Scientist: How does a binder grip a surface made largely of small or nonpolar side chains, with few charges to pair with? This site on the ethyl tert-butyl ether degradation protein EthD poses that problem across helices, loops and strands.

The target is: MYRLTVLYPPPADPDHFREYYVNTHLPLAAKLPGLRAMRYSLDVRAAGGGDSPYFAIFEGDFDSQDAMIAALSSDEGKAVNADVANYATGGAQVIHYAPVAGT

The starting design, an 86-residue minibinder, is: GIREDFRRNAEGMLAARRQSEAFNIGADFYSEVKRAMETLGPGEREAYERVLRFVSRQVLQLFSAAQQGPEAFEEFKERLRRLLAQ

Backbone model:
Amino acid sequence: MYRLTVLYPPPADPDHFREYYVNTHLPLAAKLPGLRAMRYSLDVRAAGGGDSPYFAIFEGDFDSQDAMIAALSSDEGKAVNADVANYATGGAQVIHYAPVAGT
Amino acid sequence: GIREDFRRNAEGMLAARRQSEAFNIGADFYSEVKRAMETLGPGEREAYERVLRFVSRQVLQLFSAAQQGPEAFEEFKERLRRLLAQ
């Protein structure tokens, strides 16, 4: 299992981000080929409950790193990528990793 | 303050545009190689599978360069142009 995570710093217009992300962007992301599961939050907080450097977080799970690359390189992946600028005025930090179960 | 907010948002927009460009370049590069693999016979497929794995690693490095900043991103794009031109 391989995870794609996107961290969104605060945007200039948080209300637009919330509305656009849920109603327009996430439906595009759900079409990514090989995406097994996705999760997101628009309520990201620092450990003390105060301001976080991130406004939102996305997680998408794939079978492998190769599956993630194929998805990002598909027509659906290009559409998702082209859409990010419509809401993410604070940018987007993309990271990916193979999670290991904690014990 | 307000000046820091403006700078942060401008830098965020530029970073988002770099990531978008990286994805487009990577997707085009990957798709071009994958399409070439569809025209090969069985004896050539193994060689192109090795090329596709190499391309996937380059796409990942391109994403990383875009996250590092504009200088790293421009340097990696130039490296890719030279690689594709050979």

Colleague: The binder meets the site with its first and second helices. All the structures and binding effects we discuss are computed predictions, not measurements. Each trial is compared with the best design so far, the reference.

Scientist: The first substitution is A16L, in the binder's first helix, where alanine only grazes the target's A88 and G91. Is predicted binding up, down or flat?

Colleague: Up, and A16L joins the reference. Leucine rests against the target's V84, A85, A88, G91 and A92. These small residues probably leave a hollow that the larger nonpolar side chain fills.

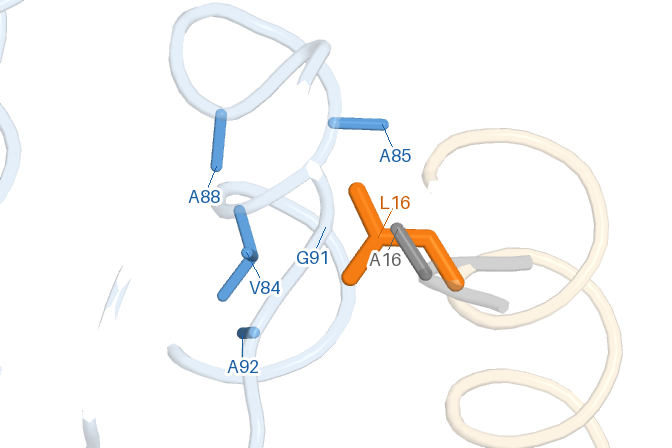
A16L beside target residues V84, A85, A88, G91 and A92, with the old side chain gray, the new one orange and the target's residues blue. In every panel, a dashed line is a polar contact in that particular model; the description keeps to bonds found in a majority of the models.

Scientist: N9, in the same helix, hydrogen bonds to the target's T89 and the backbone of A12 and G90. Does N9F tighten or loosen binding?

Colleague: It loosens it greatly, by the look of the prediction, so N9 stays. No reliable bound arrangement emerges. A phenyl ring cannot replace those hydrogen bonds and may crowd the loops.

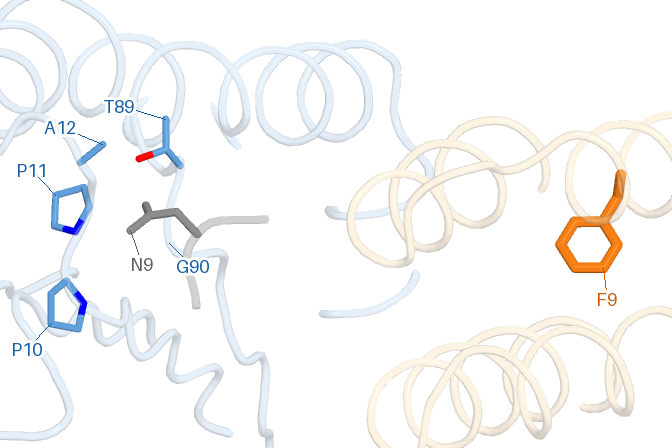
N9F laid onto the earlier design's pose, near target residues P10, P11, A12, T89 and G90.

Scientist: F63, in the binder's second helix, just brushes the target's L72. Does the F63A variant bind more tightly than the reference?

Colleague: No, it is predicted to bind far less tightly, and is dropped. Its placement on the target becomes uncertain. So light a contact hardly explains that, though the ring may fill space or support the binder's fold.

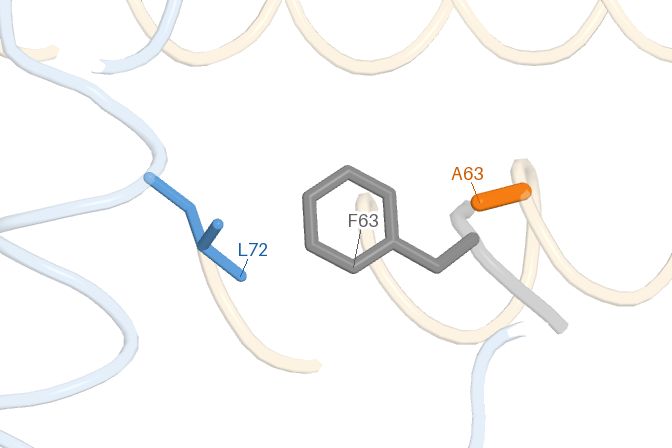
F63A beside target residue L72.

Scientist: Q67, also in the second helix, lies against the target's strand residue V94 and hydrogen bonds to its backbone. Could you say whether Q67L is favourable?

Colleague: It is strongly unfavourable in the prediction, with no dependable pose, so Q67 remains. Leucine has no amide and probably leaves that backbone group without a partner.

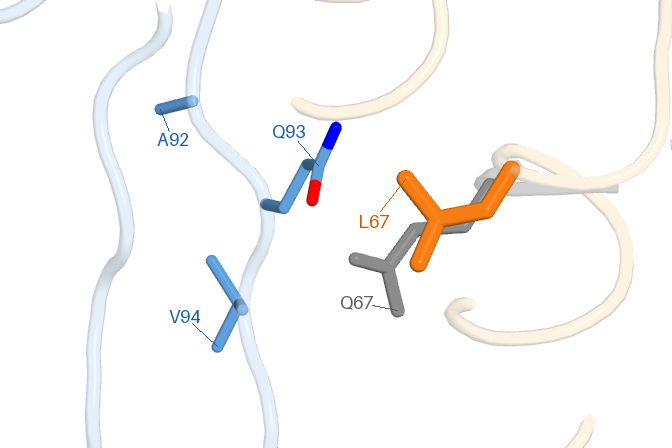
Q67L beside target residues A92, Q93 and V94.

Scientist: Back to the binder's F63 and its faint contact with the target's L72. True or false: with F63W, the binder no longer binds as well as the reference.

Colleague: False; predicted binding is far better, and F63W is carried forward. Tryptophan packs against M68, I69 and L72 on a target helix. Its larger ring system seems to cover a hydrophobic patch that phenylalanine scarcely reaches and alanine would leave bare.

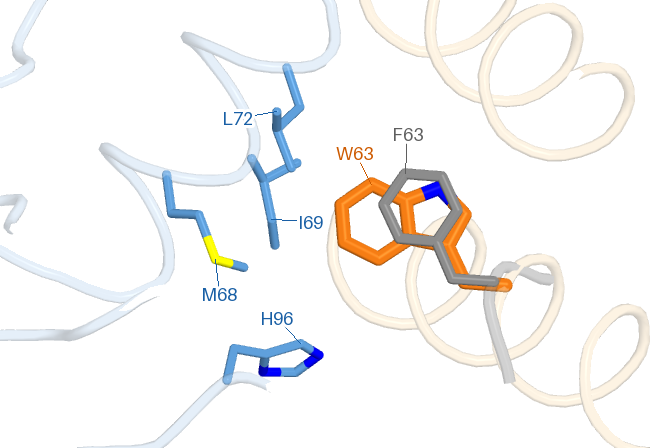
F63W among target residues M68, I69, L72 and H96.

Scientist: In the binder's first helix, S20 hydrogen bonds to the target's N81, and A27 sits against its S73 and K78. What is the expected affinity change for S20L+A27E?

Colleague: A large decrease, so neither is kept. The complex is too uncertain to read contacts from. Losing serine's hydrogen bond or crowding glutamate into alanine's place could be responsible, but this trial cannot separate them.

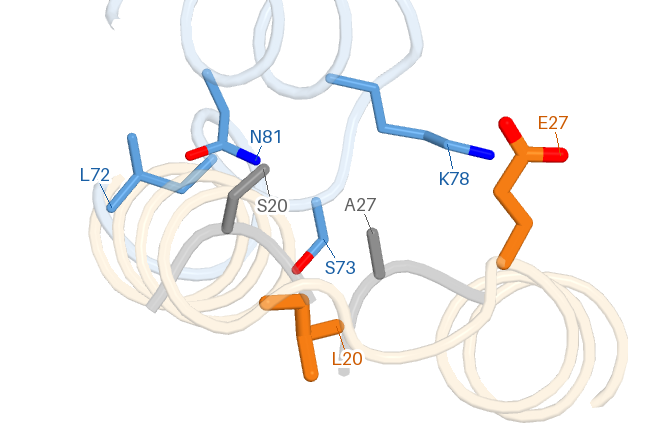
S20L+A27E laid onto the earlier design's pose, near target residues L72, S73, K78 and N81.

Scientist: A27S+W63F changes that same alanine, along with the tryptophan covering the target's M68, I69 and L72. Is modelled binding up, down or flat?

Colleague: Far down, and the reference stands. S27 keeps alanine's contacts and hydrogen bonds to the target's S73 backbone, while binder L60 picks up target H96. F63, however, only skims L72. Given the earlier gain from F63W alone, its reversal is the likely cause; serine's own effect is unknown.

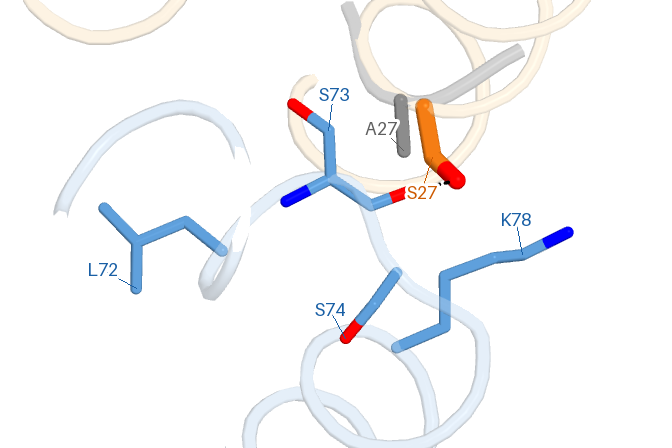
A27S beside target residues L72, S73, S74 and K78.

Scientist: With W63 in the reference, binder Q67 still bonds to the target's V94 backbone. Does Q67L tighten or loosen binding here?

Colleague: It loosens it, according to the prediction, and is set aside. Leucine finds no lasting contact with the target. Binder S56 gains a contact with target I69, apparently too little to replace the hydrogen bond.

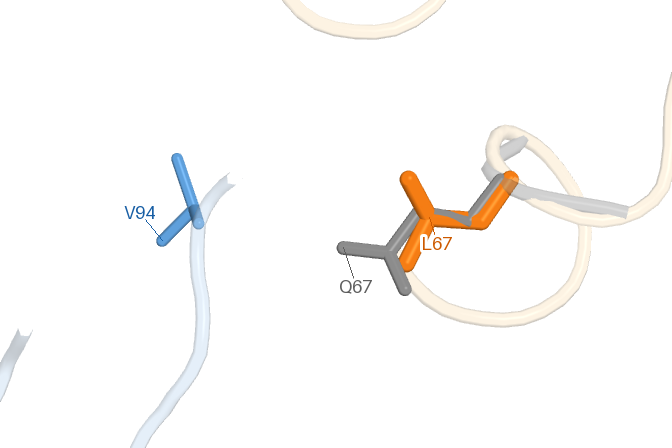
Q67L beside target residue V94.

Scientist: D28, in the binder's first helix, forms a salt bridge with the target's K78. Does the D28R variant bind more tightly?

Colleague: No, about as tightly in the model, so D28 stays. Arginine loses the bridge and makes no stable contact instead. Perhaps the pair contributes little, as often happens when water competes for the charges.

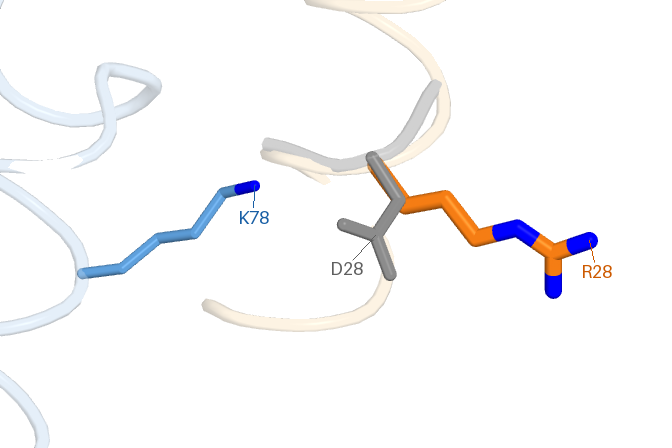
D28R beside target residue K78.

Scientist: In this reference, binder N9 only brushes the target's P10, A12, T89 and G90, while L60, in the second helix, touches target I69. Is N9H+L60W a favourable change?

Colleague: No, it is computed to be unfavourable, and both are dropped. H9 bonds to the target's P10 and A12 backbone and touches P11 and A12. W60 spreads over the target's Q65, M68, I69, L72 and H96, and binder R8 and F23 gain contacts too. These additions do not explain the decline, and neither substitution can be blamed alone.

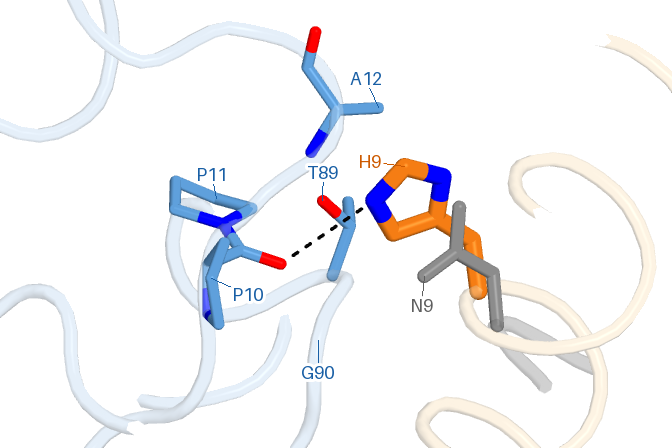
N9H beside target residues P10, P11, A12, T89 and G90.

Scientist: R57, in the binder's second helix, has no persistent contact with the target. True or false: R57E leaves binding weaker than in the reference.

Colleague: False; predicted binding is about the same, and R57 is retained. Glutamate does not engage the target either, which probably explains why the charge reversal is tolerated. Target I69 gains contact with binder S56 and loses it with W63.

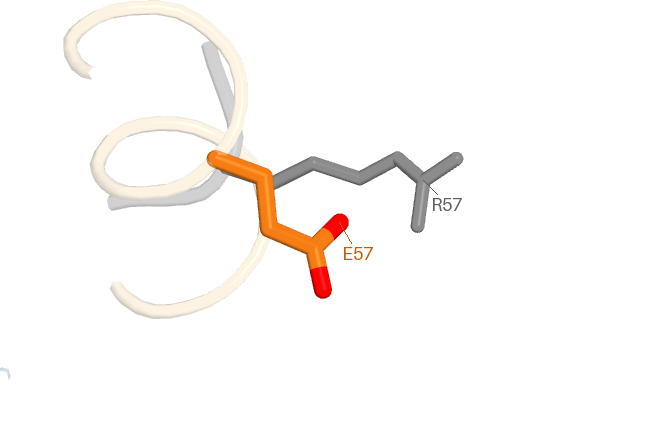
R57E, with no target residue close enough to be drawn.

Scientist: Its neighbour S56 lightly touches the target's I69. What affinity change is expected for S56Y?

Colleague: A decrease, so serine stays. Tyrosine lies against the target's D66 and I69, but the binder's Y30 loses its own contact with I69. The new ring may be displacing useful packing.

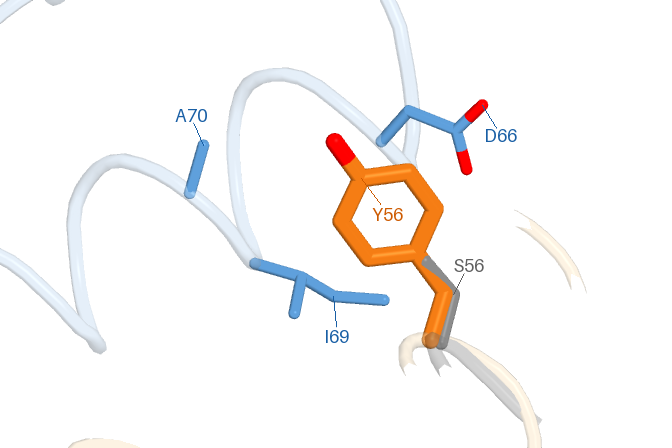
S56Y beside target residues D66, I69 and A70.

Scientist: L60E replaces the binder leucine resting on the target's I69. Up, down or flat?

Colleague: Predicted binding goes down, and L60 remains. Glutamate touches the target's H96 instead, while binder S56 meets I69. Placing a charge beside this hydrophobic patch probably costs both packing and favourable contact with water.

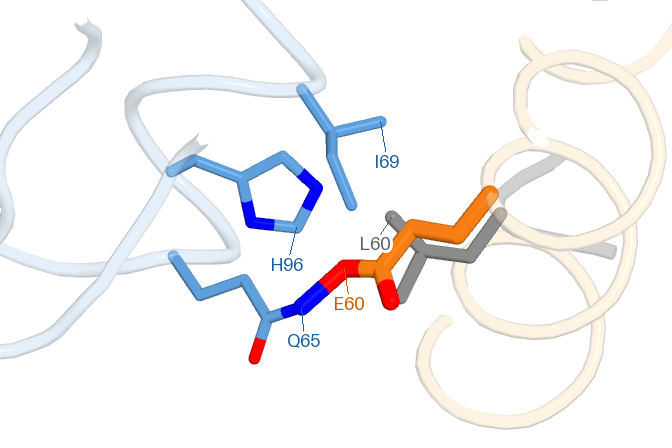
L60E beside target residues Q65, I69 and H96.

Scientist: A27M lengthens the binder side chain lying against the target's S73 and K78. Is binding tightened or loosened?

Colleague: Loosened, going by the model, so alanine is kept. Methionine touches the same residues, but binder W63 trades target I69 for V94, and binder N9 and L60 gain target P11 and H96 respectively. Extra bulk at a close approach may nudge the binder out of position.

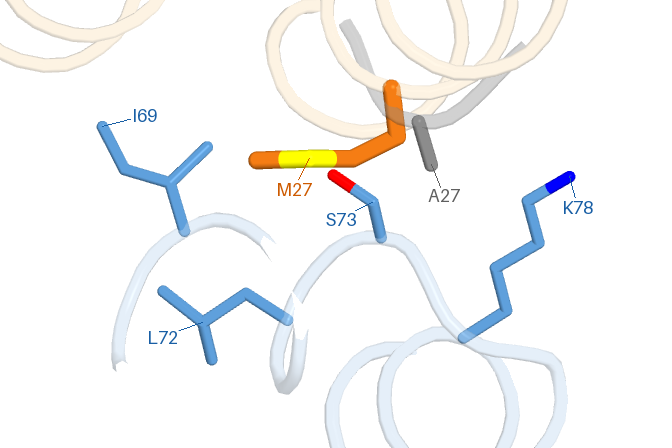
A27M beside target residues I69, L72, S73 and K78.

Scientist: Binder S20 hydrogen bonds to the target's N81, and V59, in the second helix, grazes target I69. Does S20R+V59F bind more tightly than the reference?

Colleague: Yes, more tightly in the prediction, and both are carried forward. R20 gives up the N81 bond and rests on target A82, while F59 reaches target L72 and S73. Binder S56 gains target I69, and W63 shifts from I69 to V94. The ring may extend the hydrophobic packing, but neither substitution is tested alone, so the credit stays with the pair.

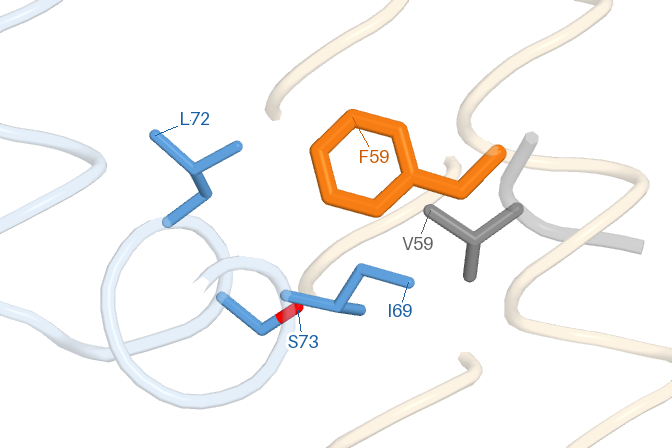
V59F beside target residues I69, L72 and S73.

Scientist: Q19, in the binder's first helix, hydrogen bonds to the target's A92 backbone, a contact that first appears with A16L. Would you call Q19V favourable?

Colleague: No, it is predicted to be strongly unfavourable, and Q19 stays. Valine makes no sustained target contact, and binder N9 loses its bonds to the target's A12 and G90 backbone. Glutamine's reach and amide may help seat this stretch of helix.

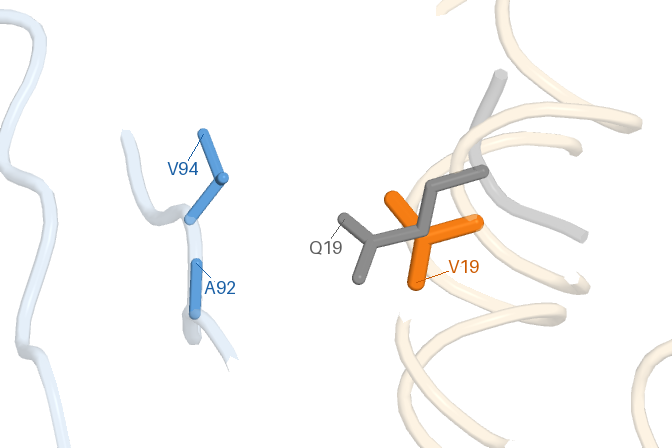
Q19V beside target residues A92 and V94.

Scientist: With R20 and F59 in place, binder Q67 touches the target's V94 and bonds to its backbone. True or false: with Q67L, this design binds less well.

Colleague: True, modelled binding is weaker, so Q67 is retained. Leucine merely brushes the target's A92, and binder Q19 loses its bond to that residue's backbone. Q67L fares worse in all three backgrounds, which suggests that the amide's hydrogen bond matters.

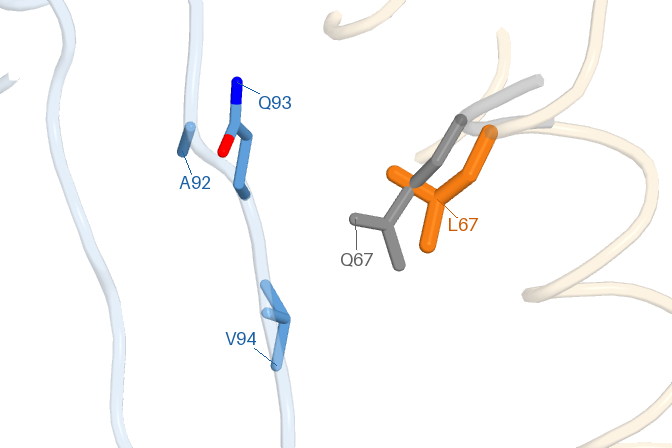
Q67L beside target residues A92, Q93 and V94.

Scientist: Which design is best overall?

Colleague: The one carrying A16L+S20R+V59F+F63W. It is predicted to bind far better than the start, with a confidently modelled interface.

Its sequence is: GIREDFRRNAEGMLALRRQREAFNIGADFYSEVKRAMETLGPGEREAYERVLRFVSRQFLQLWSAAQQGPEAFEEFKERLRRLLAQ

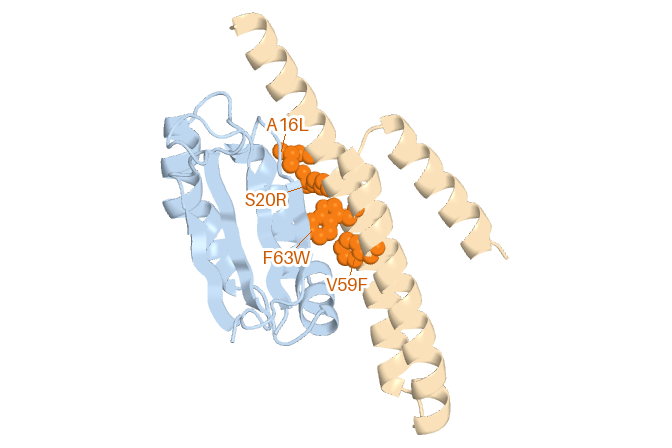
The whole final complex, with the target pale blue, the binder pale orange and the side chains that differ from the start as orange spheres.

Scientist: What does this target want from a binder?

Colleague: The predictions favour nonpolar bulk in particular places: leucine at binder position 16 among the target's small residues around A88, and tryptophan at 63 with leucine at 60 by the target helix bearing I69 and L72. Binder F59 and R20 are favoured as a pair. They also favour amides at binder positions 9, 19 and 67, which bond to the target's backbone at A12 and G90, at A92, and at V94 respectively.

They argue against replacing those amides with hydrophobic groups, shrinking position 63, putting glutamate at 60, or adding bulk at 27 and 56. Reversing the charge at 28 or 57 changes little. Added contacts alone do not ensure better predicted binding; the favoured designs fill nonpolar space while keeping their hydrogen bonds to the target's backbone.